# Side-chain replacements in a minibinder against an RlpA-like barrel domain

The target was an RlpA-like protein double-psi beta-barrel domain-containing protein from unclassified Candidatus Omnitrophota.

Target sequence: MSPVAYQAENAKIASWYGGGEKLNKYTASGEIFDPASLTCASWDYRFDTLLRVTNIGNGRSVIVRVNDRGPNKRLGRAIDLTKYAFSKIADIEEGLIATRIEEIK

Starting binder sequence: SRLERASRRLPQAAANAALGDPERGKREFARMVRELMRIVPPGERREFLRYVRALVRLIERHERARRAAQ

This is the structural model for those sequences.
């Protein structure tokens, strides 16, 4: 598998949440939701897992902790970052970015 | 469900268009959007189309970056 095909095949689409819309006060793990935290929503990882999320388009990374479930499975997004976490690696107005997700152990 | 399985492939098609083979990836992406339009419930169509447009913008950002690097 070529490096280009490998990167494309393993890419995950990330979005963000917590931008003022009405949300649950608590995350799925029971924490008060804080859009200024370095956390994320995922169906693929246990709560408290640390993930390095890299924006493939610019190479910037952010480390987030899983404390919530989502995004809606029907649309195929792999992860929702808090607004703050997303802003560390992309312009919020981009909405969706291609990322590489790596579990930190 | 059939909708969930089909919709999970759409982000991969967008990623292929953005990061892999642009011509093949865009054709595959367009085909999948057409297929999903037939099964997305009417009440969810607007949200779905908003999502598709965001994926198109993602593809276009990567295409612009590639052209700038030539």
């Amino acid at each position: 598998m070529s490096p280009v095909a490998y990167q494309a095949e393993n890419a995950k689409i990330a979005s963000w949440y917590g931008g003022g819309e009405k949300l649950n006060k608590y995350t799925a793990s029971g924490e008060i939701f804080d859009p200024a935290s370095l956390t994320c929503a995922s169906w693929d990882y246990r709560f408290d897992t640390l993930l390095r999320v890299t924006n493939i388009g610019n190479g910037r990374s952010v480390i987030v902790r899983v404390n919530d479930r989502g995004p809606n499975k029907r649309l195929g997004r792999a992860i929702d970052l808090t607004k703050y976490a997303f802003s560390k690696i992309a312009d919020i107005e981009e909405g969706l970015i291609a990322t590489r997700i790596e579990e930190i152990k | 469900s059939r909708l969930e399985r089909a919709s999970r492939r759409l982000p991969q098609a967008a990623a292929n268009a953005a990061l892999g083979d642009p011509e093949r990836g865009k054709r595959e992406f367009a085909r999948m959007v057409r297929e999903l339009m037939r099964i997305v419930p009417p009440g969810e169509r607007r949200e779905f189309l908003r999502y598709v447009r965001a994926l198109v913008r993602l593809i276009e950002r990567h295409e612009r970056a590639r052209r700038a690097a030539q």

All structures and binding changes described here were computed by a model, and none was measured.

## Edges of the interface

The first step made the replacement E47A in helix 3 of the starting binder, where the glutamate only grazed target L75. When E47A was applied, predicted binding weakened greatly relative to the template (the best design so far). The alanine had no consistent contact with the target. So faint an original contact does not explain the loss, although removing a negative charge near the target's basic K73–R77 loop may have contributed.

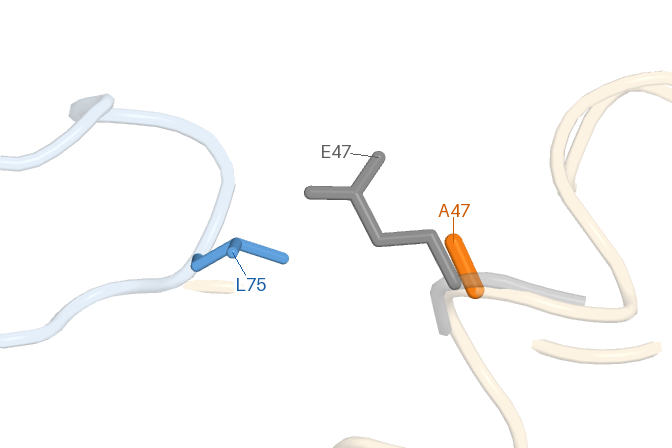
E47A beside target L75, with the old side chain in gray, the new one in orange and target residues in blue, as in all close-ups. Dashes in these pictures mark polar contacts in a single prediction; the text goes by what most predictions agree on, which may be fewer bonds.

Farther along helix 3, H62L replaced a histidine that lightly brushed target G57 and A98. Under H62L, the computed affinity moved downward. Leucine brushed the same two residues, but binder L55 lost its contact with target I13, and binder L58 its contact with target L96. A branched side chain in place of a flat ring may have shifted the helix and loosened its hydrophobic packing.

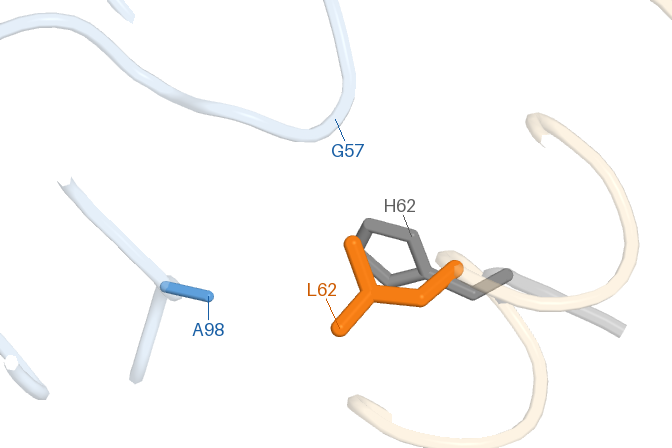
H62L with target G57 and A98.

In binder helix 1, G20I replaced a glycine in marginal contact with target V4 and A8. By the model's reckoning, the G20I variant was a far weaker binder than the template. It could not be placed on the target with any confidence. Glycine lets two helices approach closely, and a bulky, β-branched isoleucine probably found no room against the target's N-terminal helix.

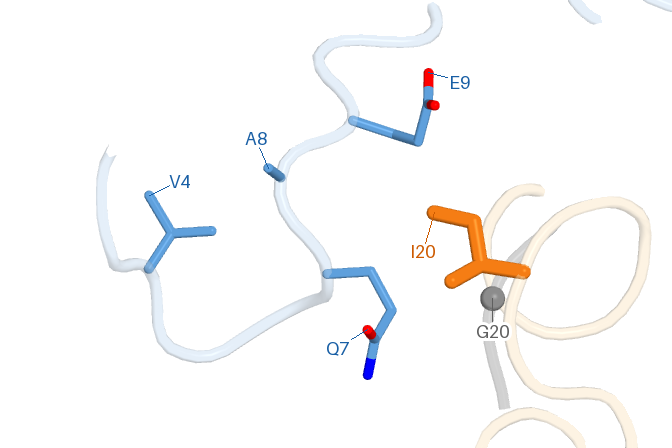
G20I with target V4, Q7, A8 and E9.

## Around target I13 and A98

The replacement A15L, also in helix 1, altered an alanine that just reached target A8 and A11. When it was applied, the modelled association with the target strengthened, and the variant became the template. Leucine nestled against target A11, K12, I13 and A98, while binder P11 gave up its contact with target I13, and binder Q12 its contact with target E9. The larger side chain appeared to fill a mostly nonpolar hollow that alanine had left open.

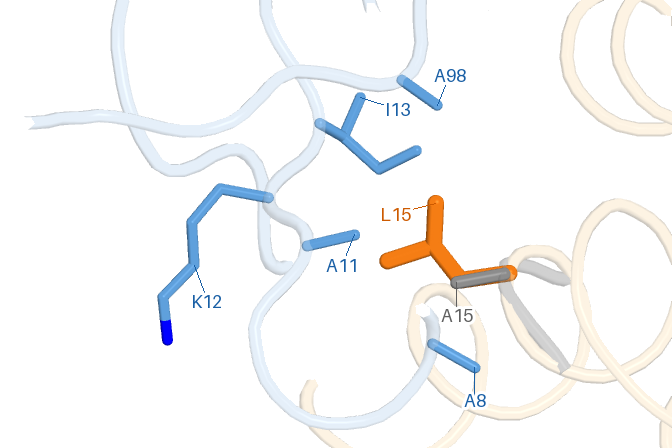
A15L among target A8, A11, K12, I13 and A98.

The next step, H62F, returned to the binder histidine lying loosely beside target G57 and A98. Under this replacement, the predicted affinity hardly moved, and histidine was retained. Phenylalanine rested more fully on both residues and also reached target I56, to no evident benefit. Together with H62L, this suggested that the position accommodates a flat ring better than a branched aliphatic group, although the two were tried in different templates.

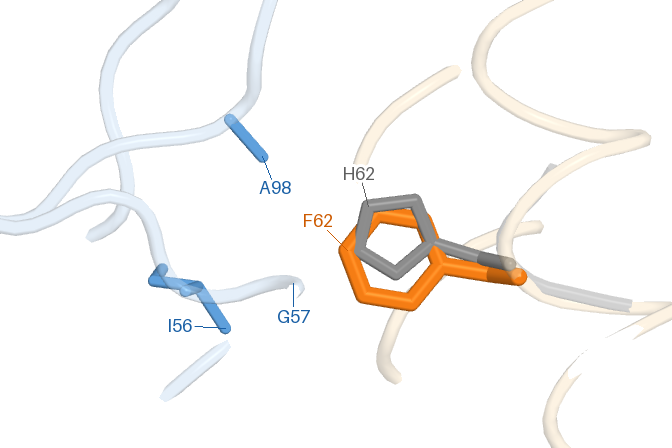
H62F with target I56, G57 and A98.

## Along the K73–R77 loop

P11T replaced a proline in binder helix 1 that lay against target G76. The model rated the P11T variant a much stronger binder than the template, and it was carried forward along with A15L. Threonine kept the G76 contact and also met target I13. Elsewhere, binder E4 came to rest on target K73, and binder F48 on target R74 and L75. Binder L15 no longer met target K12, and binder Y51 lost its hydrogen bond to the backbone of target L75.

Proline has no amide hydrogen to donate and tends to distort a helix. Replacing it with a compact residue may have let helix 1 relax and the whole binder settle against the loop.

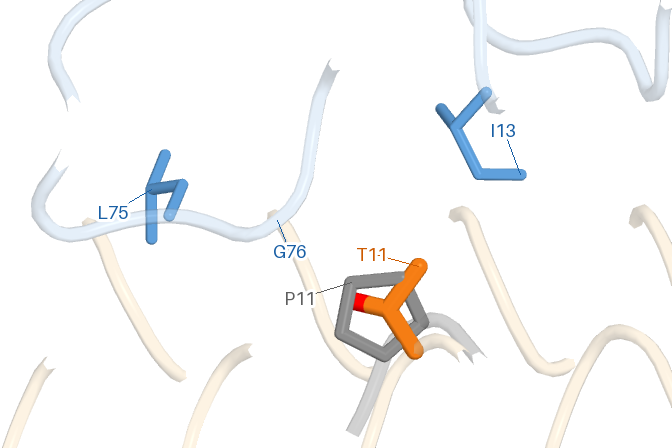
P11T with target I13, L75 and G76.

T11Q then exchanged this threonine, seated against target I13 and G76, for glutamine. When T11Q was applied, the predicted interaction weakened, so threonine stayed. Glutamine still touched I13 and formed hydrogen bonds to the backbone of target L75 and G76, and binder L15 regained target K12. However, binder F48, Y51 and L55 lost their contacts with target R74, G76 and I13, respectively. The longer side chain seemed to gain its hydrogen bonds at the cost of displacing helix 3.

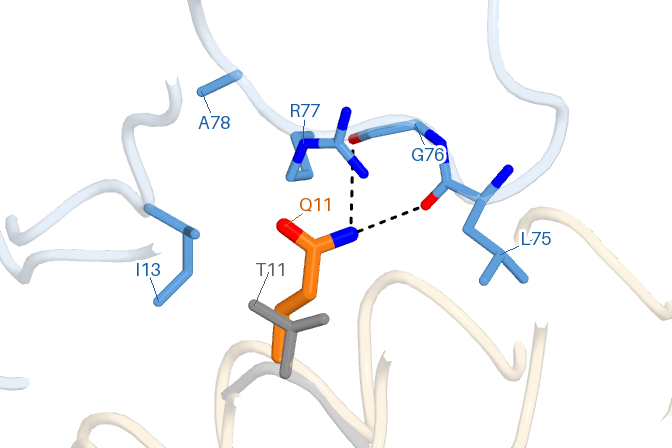
T11Q with target I13, L75, G76, R77 and A78.

Near the binder's N-terminus, E4N replaced a glutamate that leaned on target K73. Under E4N, the computed affinity stayed about level, and the template was kept. The shorter, neutral asparagine only skimmed target K73 and R74. Neither the charge nor the reach of the glutamate appeared to matter much at this edge.

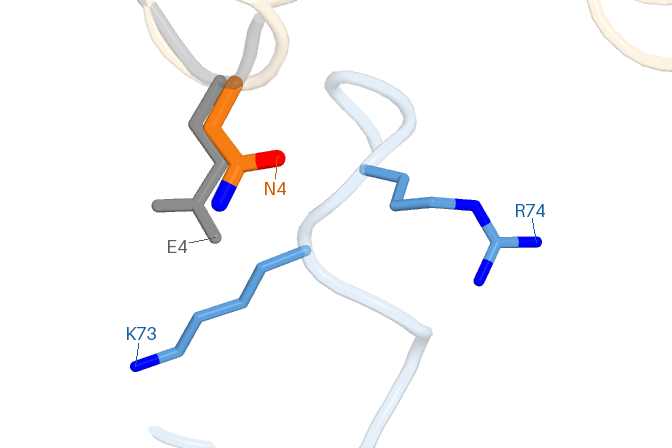
E4N beside target K73 and R74.

## Helix 3 between target R74 and I97

A54Q replaced a binder alanine in contact with target L96. By the model's estimate, the A54Q variant bound about as well as the template, and it was not adopted. Glutamine rested on the same leucine and found no further partner. The position probably lies at the rim of the interface, where a longer polar side chain can extend into solvent.

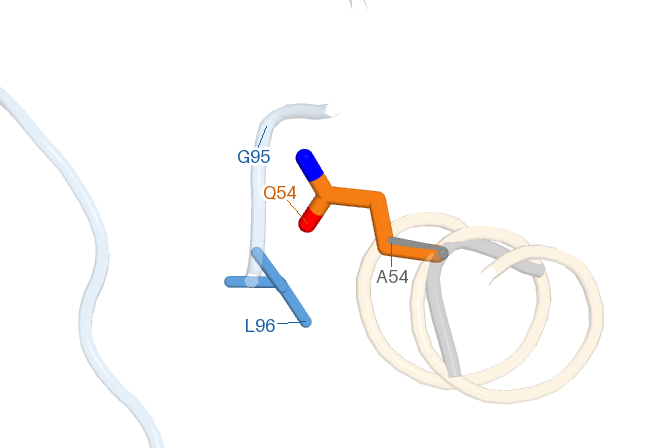
A54Q with target G95 and L96.

Y51R replaced a binder tyrosine that lay across target L75, G76, R77 and L96 and was hydrogen-bonded to the G76 backbone. When Y51R was applied, predicted binding fell sharply. Arginine kept only the L75 contact and brought its positive charge close to target R77. Binder E47, F48 and L55 also lost their contacts with target L75, R74 and I13, respectively. The likely causes were charge repulsion and the loss of a ring that bridged two target loops, which this one variant could not separate.

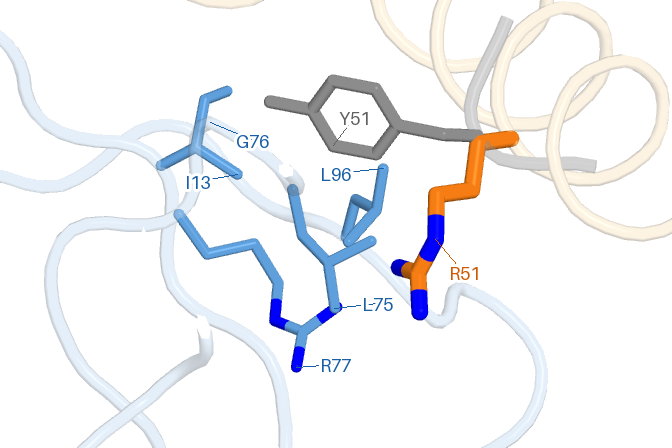
Y51R with target I13, L75, G76, R77 and L96.

E47D shortened the binder glutamate that, in this template, rested against target L75. Under E47D, the modelled affinity was essentially unchanged, and glutamate remained. Aspartate made no lasting contact with the target, so touching L75 seemed dispensable here. Alanine had likewise lacked contact but had fared far worse, which points to the negative charge as the useful feature. That inference is tentative, because E47A was made in the starting design.

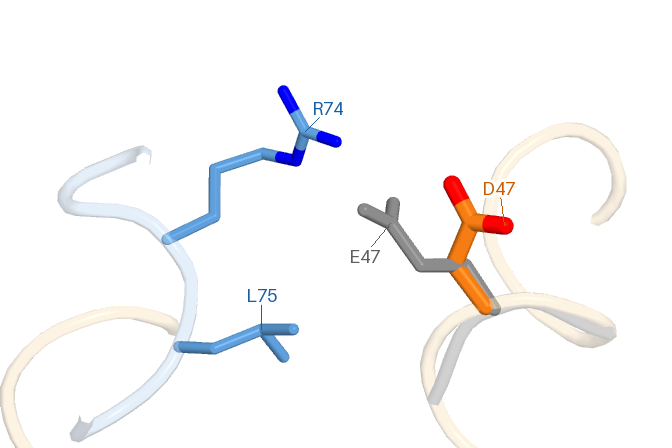
E47D beside target R74 and L75.

L58K replaced a binder leucine that sat against target L96 and I97. The model judged the L58K variant a far weaker binder than the template. No reliable arrangement of the complex emerged, so the lysine's contacts could not be assigned. A charged amino group would be costly to bury against these two nonpolar residues, which probably accounted for the result.

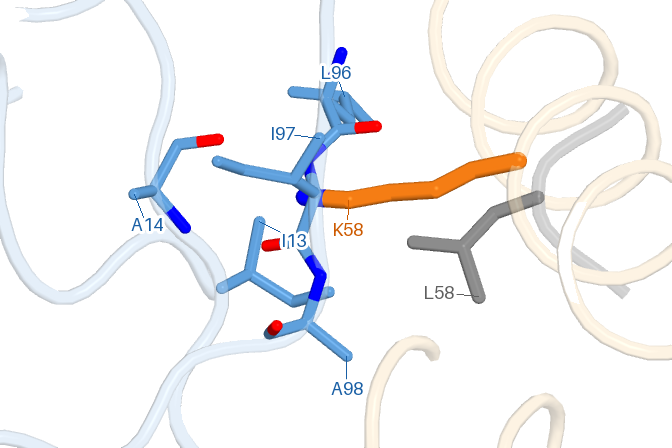
L58K laid onto the template's pose, with target I13, A14, L96, I97 and A98.

F48L replaced the binder phenylalanine lying against target R74 and L75. When F48L was applied, the predicted strength of binding persisted almost unchanged, and the template was kept. Leucine made only slight contact with L75 and none with R74. The ring's contacts had first appeared with P11T, but this result suggested that they were not the main source of that gain.

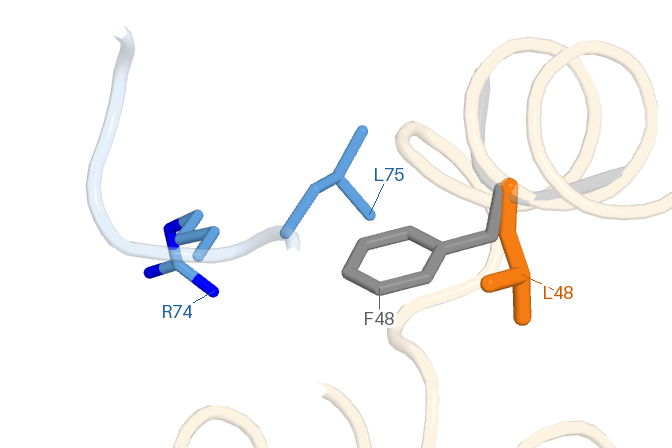
F48L with target R74 and L75.

E44L replaced a binder glutamate that both lay against target R74 and formed a salt bridge with it. Under E44L, the computed affinity held roughly steady, and the replacement was not taken up. Leucine still touched the arginine but could not pair with its charge. Exposed salt bridges often contribute little because water competes for both partners, and that may have been the case here.

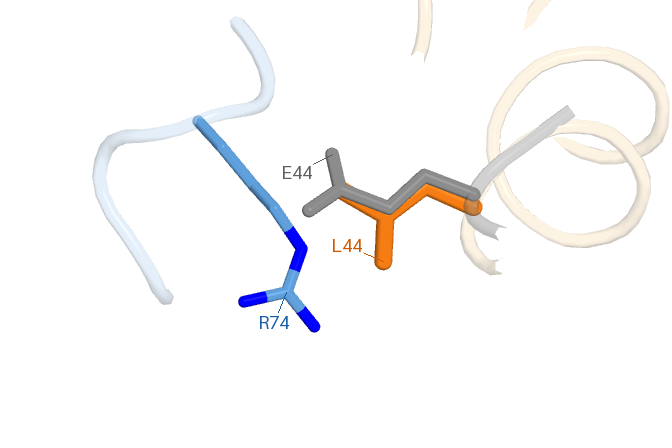
E44L beside target R74.

E44T put a small polar residue in place of the same glutamate, the partner of target R74. By the model's reckoning, the E44T variant was about as good a binder as the template, which again stood. Threonine did not engage the target in any consistent way. The result implied that simple contact with R74, like the salt bridge, was not required of this position.

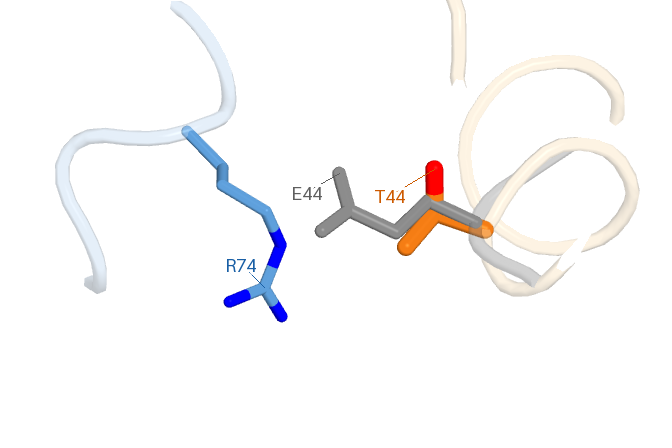
E44T beside target R74.

L58R introduced arginine at the binder leucine that covered target L96 and I97. When L58R was applied, the predicted interaction weakened severely. As with lysine, the model could not settle on how the binder sat on the target. Target E94 lay nearby as a possible partner but evidently offered no compensation. Both results were consistent with a nonpolar site that excludes long, positively charged side chains.

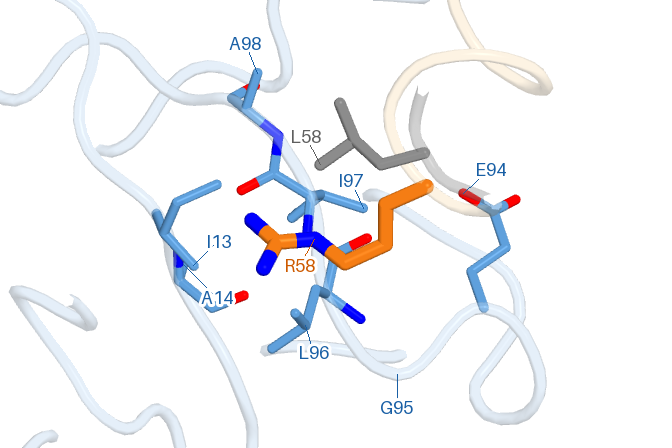
L58R laid onto the template's pose, with target I13, A14, E94, G95, L96, I97 and A98.

E44W substituted a large aromatic residue for the binder glutamate paired with target R74. Under E44W, the predicted affinity showed no real movement, and glutamate was kept. Tryptophan lay against R74, while binder F48 lost its contacts with target R74 and L75. With leucine, threonine and tryptophan all tolerated, position 44 appeared largely indifferent to size and polarity.

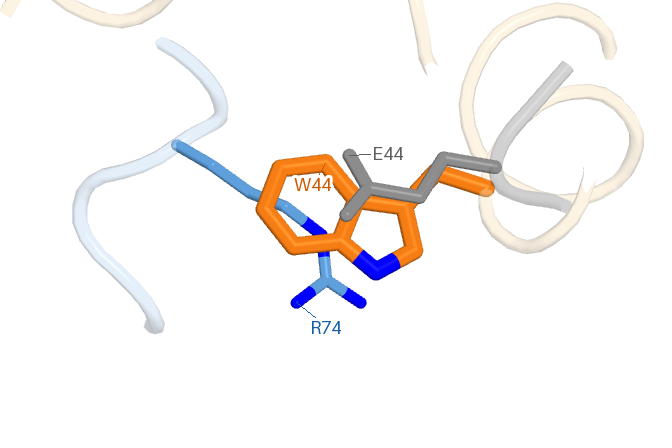
E44W beside target R74.

## The hollow between target A11 and A98

L15E replaced the helix 1 leucine that nestled among target A11, I13 and A98. In the model's assessment, the L15E variant was a much weaker binder than the template, and leucine was retained. The prediction gave no trustworthy placement of the binder. A carboxylate in this hollow would presumably shed its water and find mostly nonpolar neighbours. The preference for leucine over both alanine and glutamate suggested a need for bulk and hydrophobicity together.

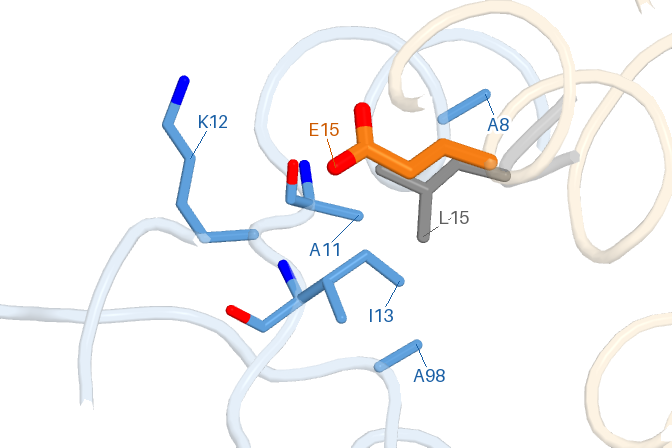
L15E among target A8, A11, K12, I13 and A98.

## The resulting design and the target's preferences

The best design overall carried A15L and P11T. Its interface was modelled with confidence, and it was predicted to bind far more strongly than the starting design.

Final binder sequence: SRLERASRRLTQAALNAALGDPERGKREFARMVRELMRIVPPGERREFLRYVRALVRLIERHERARRAAQ

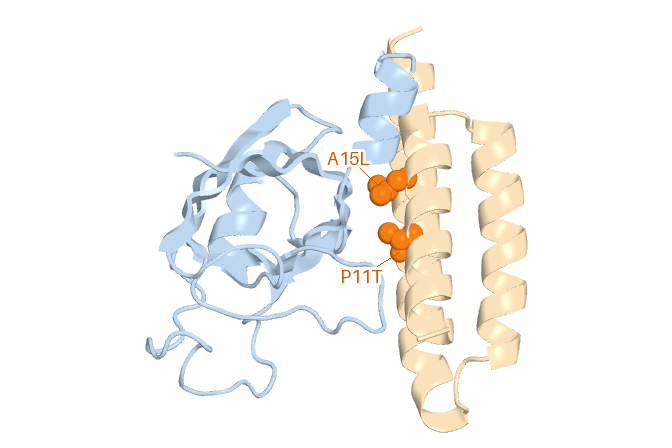
The final complex, with the target in pale blue, the binder in pale orange and the side chains that differ from the start as orange spheres.

The predictions favor a nonpolar core over target A11, I13 and L96–A98, supplied by leucines at binder positions 15 and 58. They also favor tyrosine at 51, spanning target L75–R77 and L96, and a compact threonine at 11 in preference to proline or glutamine. Binder L19 and L55 extended the nonpolar contact, while S7, Q12 and R61 formed hydrogen bonds to the target backbone and R61 paired with target E94, but none of these was varied.

Around this core, the predictions favor keeping glycine at binder position 20, a flat ring at 62 and, more tentatively, an acidic residue at 47. Positions 4, 44, 48 and 54 accepted the replacements tried without a predicted gain. They argue against burying charge at 15 or 58, placing a positive side chain at 51 beside target R77, and adding bulk at 20 against the target's N-terminal helix.